Researcher: How does a nanobody grip a surface that mixes acidic side chains, lysines, exposed backbone and a few hydrophobic groups? That is the problem on this winged helix-turn-helix domain-containing protein from Candidatus Thermoplasmatota.

The target is: MNVTLDVTYKIIRYILQSKNREFTQSEIHKNTGSSLGRINEVVQWLLSRNFVEKTKGKYYVLNPSGILSLFPLYRNMNDLCVYSIQLRGDKDKIIENLPKESVLCLDSALDHYSKYFRSDRICMYHKNPDLIKKRFEPYSGGIIKLEIYKPDMRLSKDQKNGITSKLRTIIDMTCDGKTYVAKDLFEDLWGIKFG

The starting nanobody is: EVQLVESGGGLVQPGGSLRLSCVGSGRTSGIHGVGWYRQAPGQEPEFLARIYHGGSTDYADSVKGRFTISRDLAKSTVYLQMDYLKPEDTAVYYCNAKFYDRSIEAWGQGTQVTVSS

In silico complex, binder last:
Amino acid sequence: MNVTLDVTYKIIRYILQSKNREFTQSEIHKNTGSSLGRINEVVQWLLSRNFVEKTKGKYYVLNPSGILSLFPLYRNMNDLCVYSIQLRGDKDKIIENLPKESVLCLDSALDHYSKYFRSDRICMYHKNPDLIKKRFEPYSGGIIKLEIYKPDMRLSKDQKNGITSKLRTIIDMTCDGKTYVAKDLFEDLWGIKFG
Amino acid sequence: EVQLVESGGGLVQPGGSLRLSCVGSGRTSGIHGVGWYRQAPGQEPEFLARIYHGGSTDYADSVKGRFTISRDLAKSTVYLQMDYLKPEDTAVYYCNAKFYDRSIEAWGQGTQVTVSS
């Protein structure tokens, strides 16, 4: 199952964002506009693999880490990095000077959501990396690493106020091979221990 | 849909101290920094201080050494400690939130600070 196809992704996104890890196929239909046939196909696929379970007419997410593990099969963040430079300076001040339409992702978004996570990476999606190239002078040996990623069609719905949503952040971290670094965010999202 | 609510303003004698609070609620995700401004009647707003998500701070020269910005992340609250207050500090004090999306900012309703004998 290709979870990165738009029609499948919006169903999976709803399931992973469901309150108390609980959902119905009718709720998915109402919130995604997806056909009942497509929804049932996805839900049955997840059920057959014990990623979800059915009890008393409802479905429950048993294994969010298993569902997350499907994304890196089709998406690798390294392939989406279009520019990377080293910088010297204060990370907060560098972020303040980012051009408009920058959307923080990966480590930079995780830093916002995670109490104990810190990183010297500034990671963002931007349609026009040339604007970033003109704005910052590279400094070899700089502690801060600024990384620019190619956005996709889903990003507008996966972000708010210039930062990827909690769910999109952990999906991106998983596609970067770093799910374990997002352990606190995982537990915040699903109320279960990562492992 | 971000709401910022200031409190802690009031009347104080010259040389006194006040601590202002700014409590954020609603959709606070994506806030890069929270700052304080003040505006006296007939004047343009003046930047005072800002604290960024990563903990860095900025201060206007006019208040360095007298004002201290701080935060309590658990309470979603930013504080402005104002010491050695002068009559010239009399103004309405506003809390401001800057977002990573540079097209968005939020303002509180303001709280009056009056420094008078």

Modeller: Its loops have to satisfy the polar groups they bury. The site includes helical residues from target Asp92 to Glu96 and at Asp111 and His112, plus a loop from Lys160 to Ile163. Numbering is sequential along each chain, with no antibody scheme. All structures and outcomes here come from computation, and none from measurement. Each variant is compared with the baseline, the best design so far.

Researcher: Is there any predicted binding penalty from mutating binder Gly54 to Ile in CDR2 and Arg102 to Tyr in CDR3?

Modeller: Yes, a large one. In the baseline, the Gly54 backbone hydrogen bonds to target Asp92, and Arg102 to the backbone of target Glu96. The variant has no reliable placement on the target, so neither mutation can be singled out.

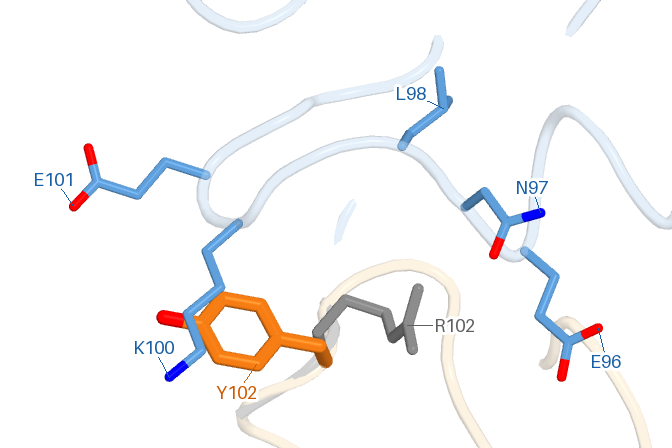
Arg102 to Tyr, laid onto the baseline pose near target Glu96, Leu98 and Lys100, with the old side chain gray, the new one orange and target residues blue. Here and below, any dashes link polar atoms that lie close in one sampled model; only those that persist from model to model count as bonds in the text.

Researcher: Is Tyr52 to Ala, in CDR2, a predicted upgrade over the baseline?

Modeller: No, it's a steep downgrade. Tyr52 lies against target Asp92, Lys93 and Glu96 and hydrogen bonds to Glu96, while alanine reaches only Asp92. Binder His32 and Lys98 also lose their bonds to Glu96, and a new salt bridge from binder Arg50 doesn't compensate. The tyrosine probably supports this whole patch.

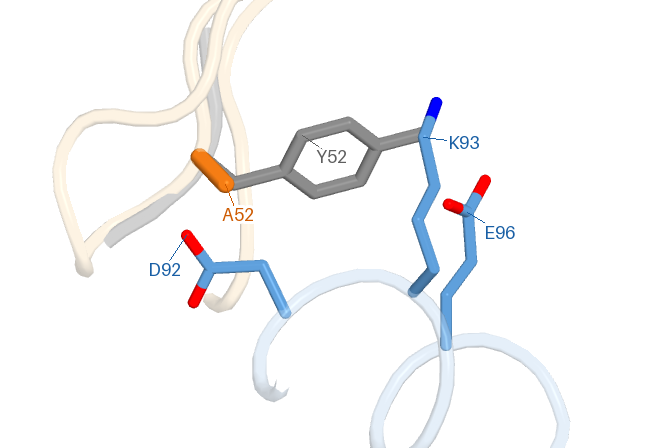
Tyr52 to Ala, with target Asp92, Lys93 and Glu96.

Researcher: Does Gly30 to His, in CDR1, leave the predicted affinity intact?

Modeller: No, it drops. Glycine's backbone hydrogen bond to target His112 gives way to a hydrogen bond with Tyr113 and packing against Tyr113, Asn161 and Ile163. Binder Ser29 and His53 find new bonds, but Ser29 loses target Asn161, and binder His32 loses the backbone of target Asp92 and Glu96. Fitting a side chain here seems to unsettle the loop.

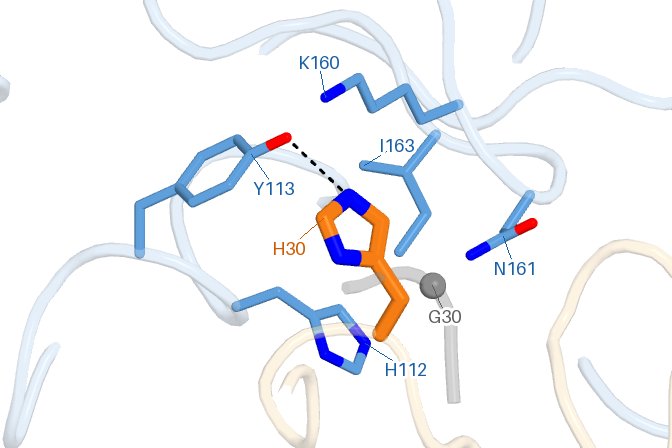
Gly30 to His, with target His112, Tyr113, Asn161 and Ile163.

Researcher: Is the smaller Gly30 to Asn likely to hurt the interaction?

Modeller: Yes, it's predicted to hurt badly. Asparagine bonds to the backbone of target Lys160 and touches Ile163, giving up the His112 bond. Again binder Ser29 loses target Asn161, and binder His32 loses the Glu96 backbone. Size alone can't explain it, so the loop may depend on glycine's backbone freedom.

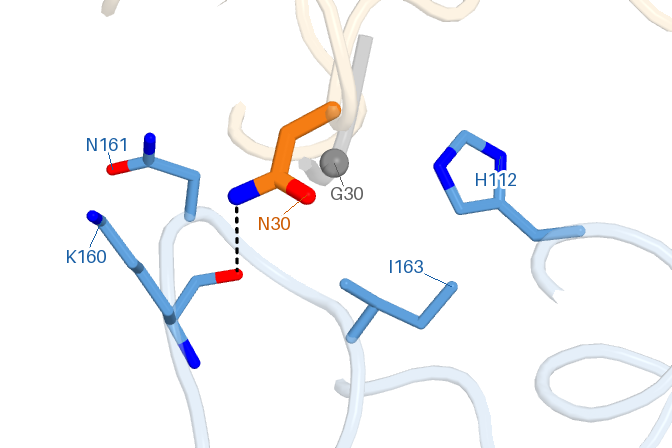
Gly30 to Asn, with target His112, Lys160 and Ile163.

Researcher: Is Ser29 to Gln, next door, likely to make the binder stickier?

Modeller: Yes, it's predicted to be stickier. The backbone bond to target Asn161 survives, and the longer side chain adds a hydrogen bond to Tyr113 and packs against Tyr113 and Ile163. It apparently reaches new surface without costing its neighbours anything. Gln29 joins the baseline.

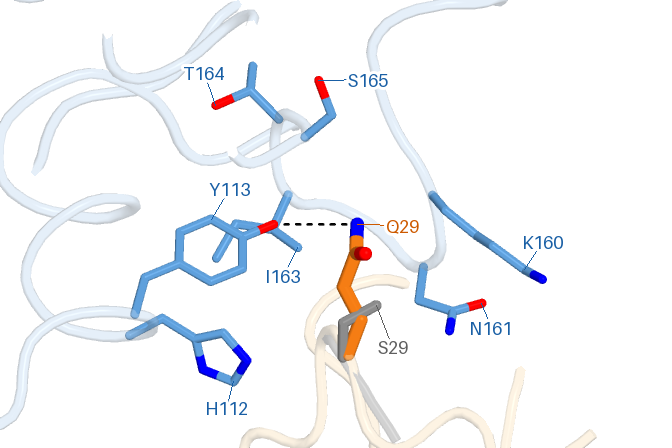
Ser29 to Gln, with target Tyr113, Asn161 and Ile163.

Researcher: In which direction does Gly54 to Asn push predicted binding?

Modeller: Downward. A side-chain bond to target Asp92 replaces the backbone one, and binder His32, Arg50 and His53 gain polar contacts with target Asp92, Glu96 and His112, respectively. Meanwhile binder Gln29 loses its packing and Gly30 its His112 bond. The contacts alone don't show why that trade is unfavorable.

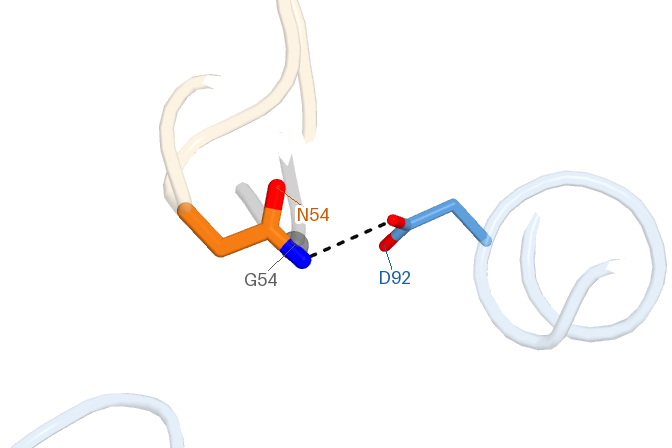
Gly54 to Asn, with target Asp92.

Researcher: Any predicted penalty from Asp101 to Asn together with Ile104 to Val, both in CDR3?

Modeller: Yes, a penalty. Both original residues rest against target Asn161, and Asp101 also pairs with it backbone to backbone. Asn101 keeps the packing without that bond, and the shorter valine only grazes Asn161. Binder Gln29 also loses its Tyr113 bond and Ile163 contact. Even conservative mutations can apparently loosen this edge.

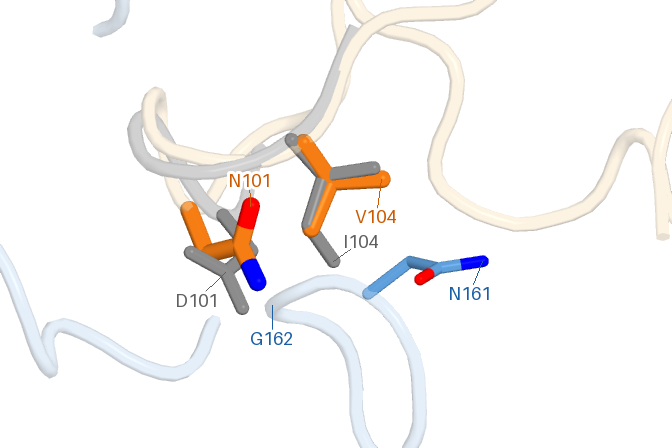
Asp101 to Asn and Ile104 to Val, with target Asn161 and Gly162.

Researcher: Is Ile104 to Ala, by itself, an upgrade?

Modeller: No, it's predicted to be a sideways move, so Ile104 stays. Alanine gives up most of the contact with target Asn161, while binder Tyr100 gains a backbone bond to that residue. Isoleucine's bulk seems dispensable, which casts suspicion on Asn101 in the previous variant without proving it responsible.

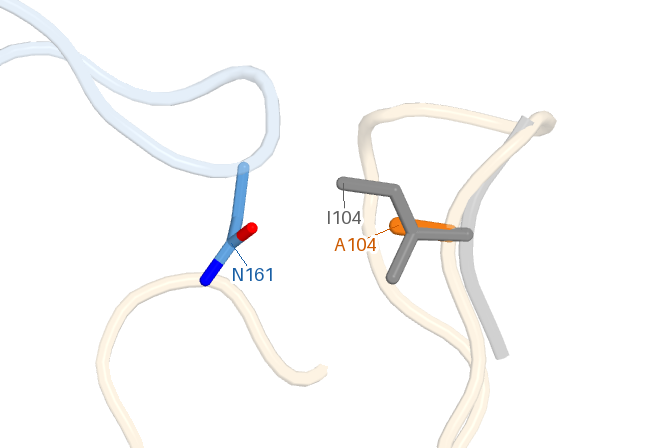
Ile104 to Ala, with target Asn161.

Researcher: Do Asp58 to Asn in CDR2, Asp101 to Ile and Ile104 to Phe leave the modelled affinity intact?

Modeller: No, it falls sharply. Neutralizing Asp58 removes its salt bridge with target Lys93, though also its repulsion with Glu96. Ile101 leaves target Asn161 for Ser102, and Phe104 finds no lasting contact. Binder Gly30 and Arg102 lose hydrogen bonds too. The damage is spread too widely to pin on one mutation.

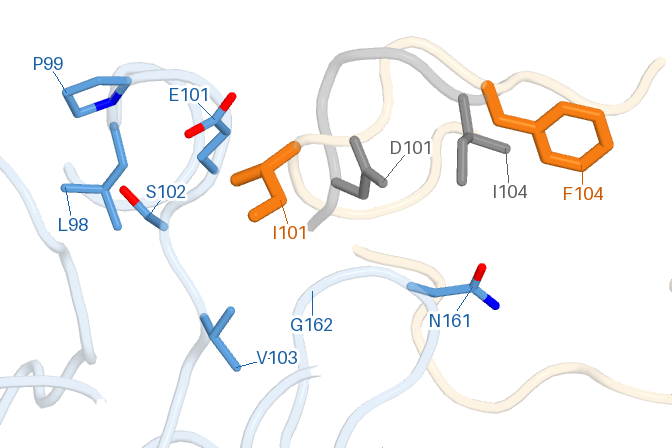
Asp101 to Ile and Ile104 to Phe, with target Ser102, Asn161 and Gly162.

Researcher: Are Ser56 to Met in CDR2 and Tyr100 to Arg in CDR3 likely to hurt the interaction?

Modeller: Yes, severely, and the prediction no longer settles on a pose. Ser56 hydrogen bonds to target Asp90 and Asp92. Tyr100 nestles among target Ile95, Leu104, His112, Gly162 and Ile163 and bonds to His112. Methionine lacks serine's hydroxyl, and arginine brings charge to a largely hydrophobic pocket, so either could contribute.

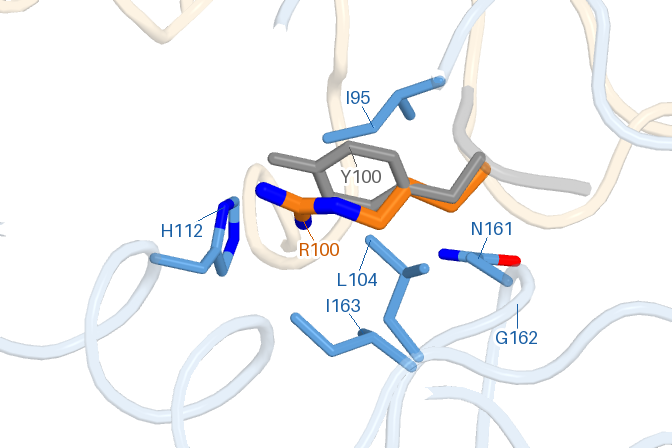
Tyr100 to Arg, laid onto the baseline pose among target Ile95, Leu104, His112 and Ile163.

Researcher: Are Gly54 to Ser and Arg102 to Pro likely to make the binder stickier?

Modeller: Yes, stickier by prediction, and both enter the baseline. Ser54 bonds to target Asp92 through its side chain. Pro102 gives up arginine's bonds to the backbone of target Glu96 and Leu98, but packs against Lys100 and ends a repulsion with Arg135. The surrounding gains and losses match the Asn54 variant, including the Arg50 salt bridge to target Glu96, so they can't explain the improvement. Serine's smaller size or proline's rigidity and lack of charge might, but neither mutation appears alone.

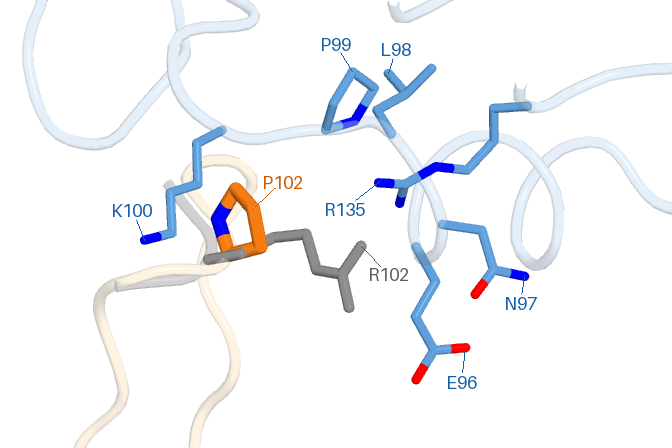
Arg102 to Pro, with target Glu96, Leu98, Lys100 and Arg135.

Researcher: Which way do Tyr52 to Asp and Tyr100 to Leu push predicted binding?

Modeller: Far downward, with no dependable pose left. Aspartate would put a negative charge where Tyr52 meets target Asp92 and Glu96. Leucine is hydrophobic, but lacks the ring and hydroxyl that Tyr100 uses to fill its pocket and bond to target His112. Both are plausible causes.

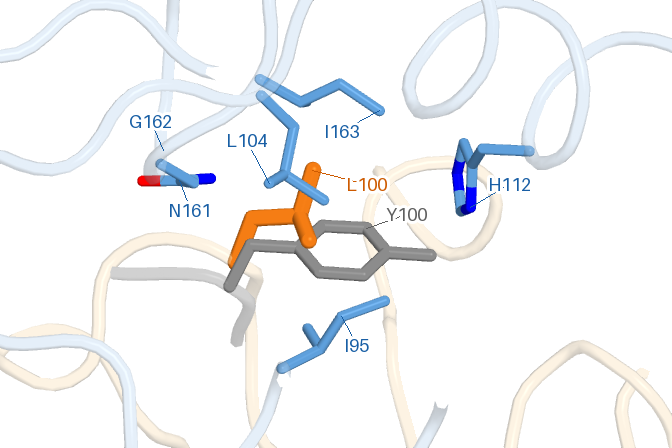
Tyr100 to Leu, laid onto the baseline pose among target Ile95, Leu104, His112 and Ile163.

Researcher: Any predicted penalty from Arg27 to Trp and His32 to Lys in CDR1, plus His53 to Ser in CDR2?

Modeller: Yes, a heavy one, and the binder's position becomes uncertain. Removing Arg27 should relieve repulsion with target Lys160. However, His32 bonds to target Asp92 and packs along Asp92, Ile95 and Glu96, while His53 rests against target His112 and bonds to its backbone. Losing both rings may outweigh that relief, though the tryptophan could also be at fault.

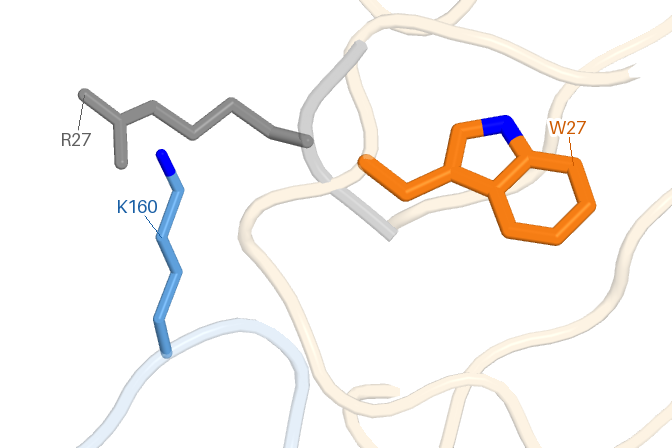
Arg27 to Trp, laid onto the baseline pose beside target Lys160.

Researcher: Is it an upgrade to combine Thr28 to Gly and Gln29 to Val in CDR1 with Lys98 to Arg in CDR3?

Modeller: Yes, a predicted upgrade, and all three are carried forward. Lys98 only brushes target Glu96 in the baseline, whereas arginine's longer reach makes a salt bridge. Val29 trades glutamine's bond to target Tyr113 for packing against Lys160, keeping the backbone bond to Asn161. Position 28 has no stable contact either way. The salt bridge is an appealing explanation, but the credit belongs to the set.

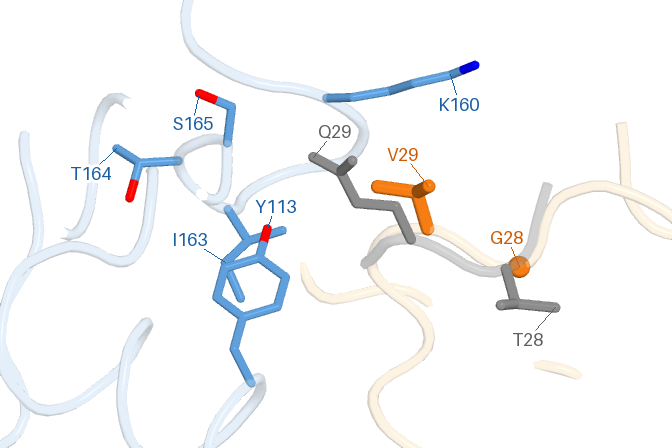
Gln29 to Val and Thr28 to Gly, with target Tyr113, Lys160 and Ile163.

Researcher: Does Ser56 to Arg leave the predicted affinity intact?

Modeller: Yes, it's about the same, and Ser56 stays. A hydrogen bond to target Asp92 is exchanged for a salt bridge with Asp90. Either polar link to this acidic edge seems to serve.

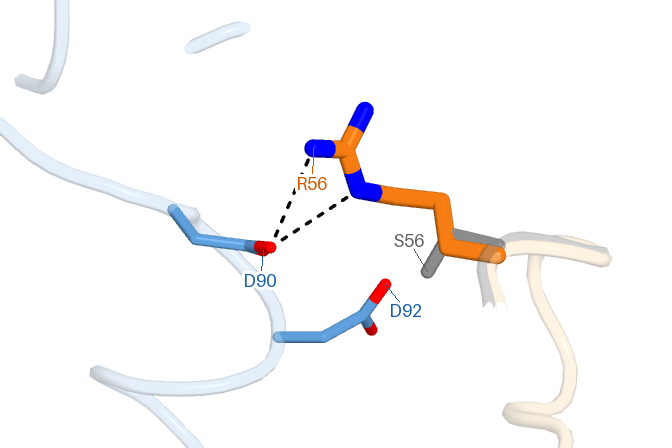
Ser56 to Arg, with target Asp90 and Asp92.

Researcher: Are His32 to Phe and Ser54 to Tyr likely to hurt the interaction?

Modeller: Yes, they likely hurt it. Phenylalanine keeps histidine's packing but can't hydrogen bond to target Asp92. Tyr54 spreads over target Lys91, Asp92, Ile95 and Asp111, bonding to Lys91 and Asp111 and, through its backbone, to Asp92. Binder Gly30 and Gly55 regain backbone bonds, but Arg50 loses target Glu96, His53 loses His112, and Arg27 nears the like-charged Lys166. The added surface apparently doesn't repay those costs.

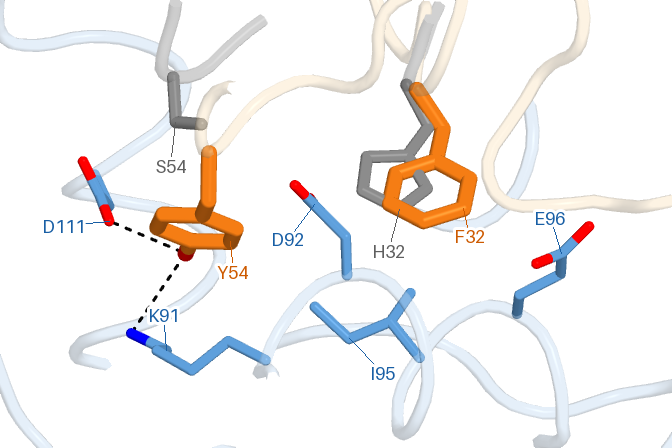
Ser54 to Tyr and His32 to Phe, with target Lys91, Asp92, Ile95, Glu96 and Asp111.

Researcher: Are Gly30 to Ile, Tyr100 to Arg and Asp101 to Ile likely to make the binder stickier?

Modeller: No, likely far less sticky, and the binder shifts. Arg100 abandons tyrosine's pocket for target Glu96 and Leu98, and Ile101 leaves target Asn161 for Leu104. Ile30 bonds to the target His112 backbone and lies along Tyr113 to Lys115, where glycine made only glancing contacts nearby. Binder Val29 loses target Lys160 and Asn161, and His32 loses its Asp92 bond. The new contacts seem poor substitutes for the old anchors.

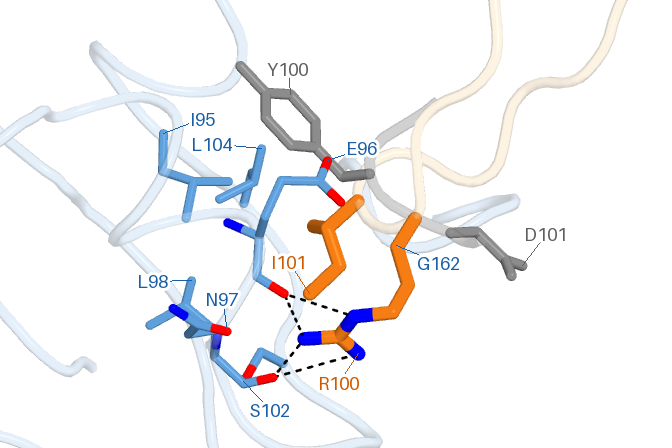
Tyr100 to Arg and Asp101 to Ile, with the baseline binder laid onto the new pose near target Glu96, Leu98 and Leu104.

Researcher: In which direction does Tyr52 to Leu push predicted binding?

Modeller: Steeply downward. Like alanine, leucine touches only target Asp92, losing the packing and hydrogen bond with Glu96. Binder His32 also loses its Asp92 bond, and Asp58 its packing against target Lys93. Hydrophobic bulk alone doesn't appear to replace tyrosine's ring and hydroxyl.

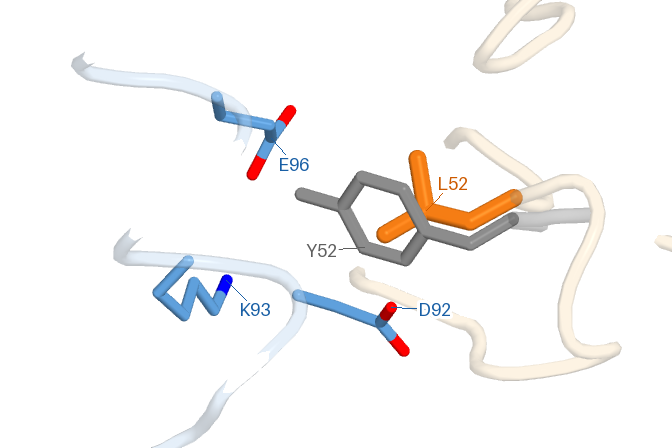
Tyr52 to Leu, with target Asp92, Lys93 and Glu96.

Researcher: Which design comes out best overall?

Modeller: The one carrying Gly28, Val29, Ser54, Arg98 and Pro102. It's predicted to bind far better than the start, with a confidently modelled interface.

Its sequence is: EVQLVESGGGLVQPGGSLRLSCVGSGRGVGIHGVGWYRQAPGQEPEFLARIYHSGSTDYADSVKGRFTISRDLAKSTVYLQMDYLKPEDTAVYYCNARFYDPSIEAWGQGTQVTVSS

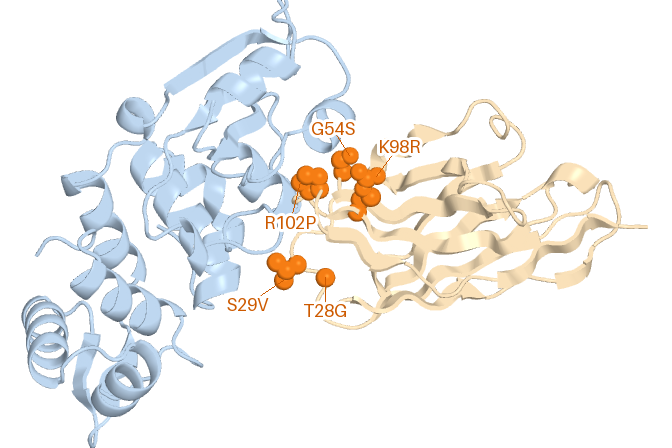
The final complex, with the target pale blue, the binder pale orange and side chains that differ from the start as orange spheres.

Researcher: So what does this target want from a binder?

Modeller: The predictions favor hydrogen bond donors and positive charge around its acidic helix. Binder His32, Ser54 and Ser56 bond to target Asp92, while Arg50 and Arg98 pair with Glu96, and binder Asp58 answers target Lys93. Tyr52 is the best-supported anchor, supplying both a ring and a hydroxyl.

They also favor Tyr100 in the pocket lined by target Ile95, Leu104 and Ile163, and His53 against target His112, although both are only replaced alongside other mutations. Binder Val29 and Asp101 hold target Asn161 through backbone bonds, and the uncharged Pro102 rests against target Lys100.

Binder position 56 tolerates arginine, and 104 alanine. The predictions argue against replacing Gly30 or Tyr52 and, less firmly, against changing Tyr100 or Asp101 or going larger than serine at 54. Above all, they disfavor new contacts bought by dislodging the existing anchors.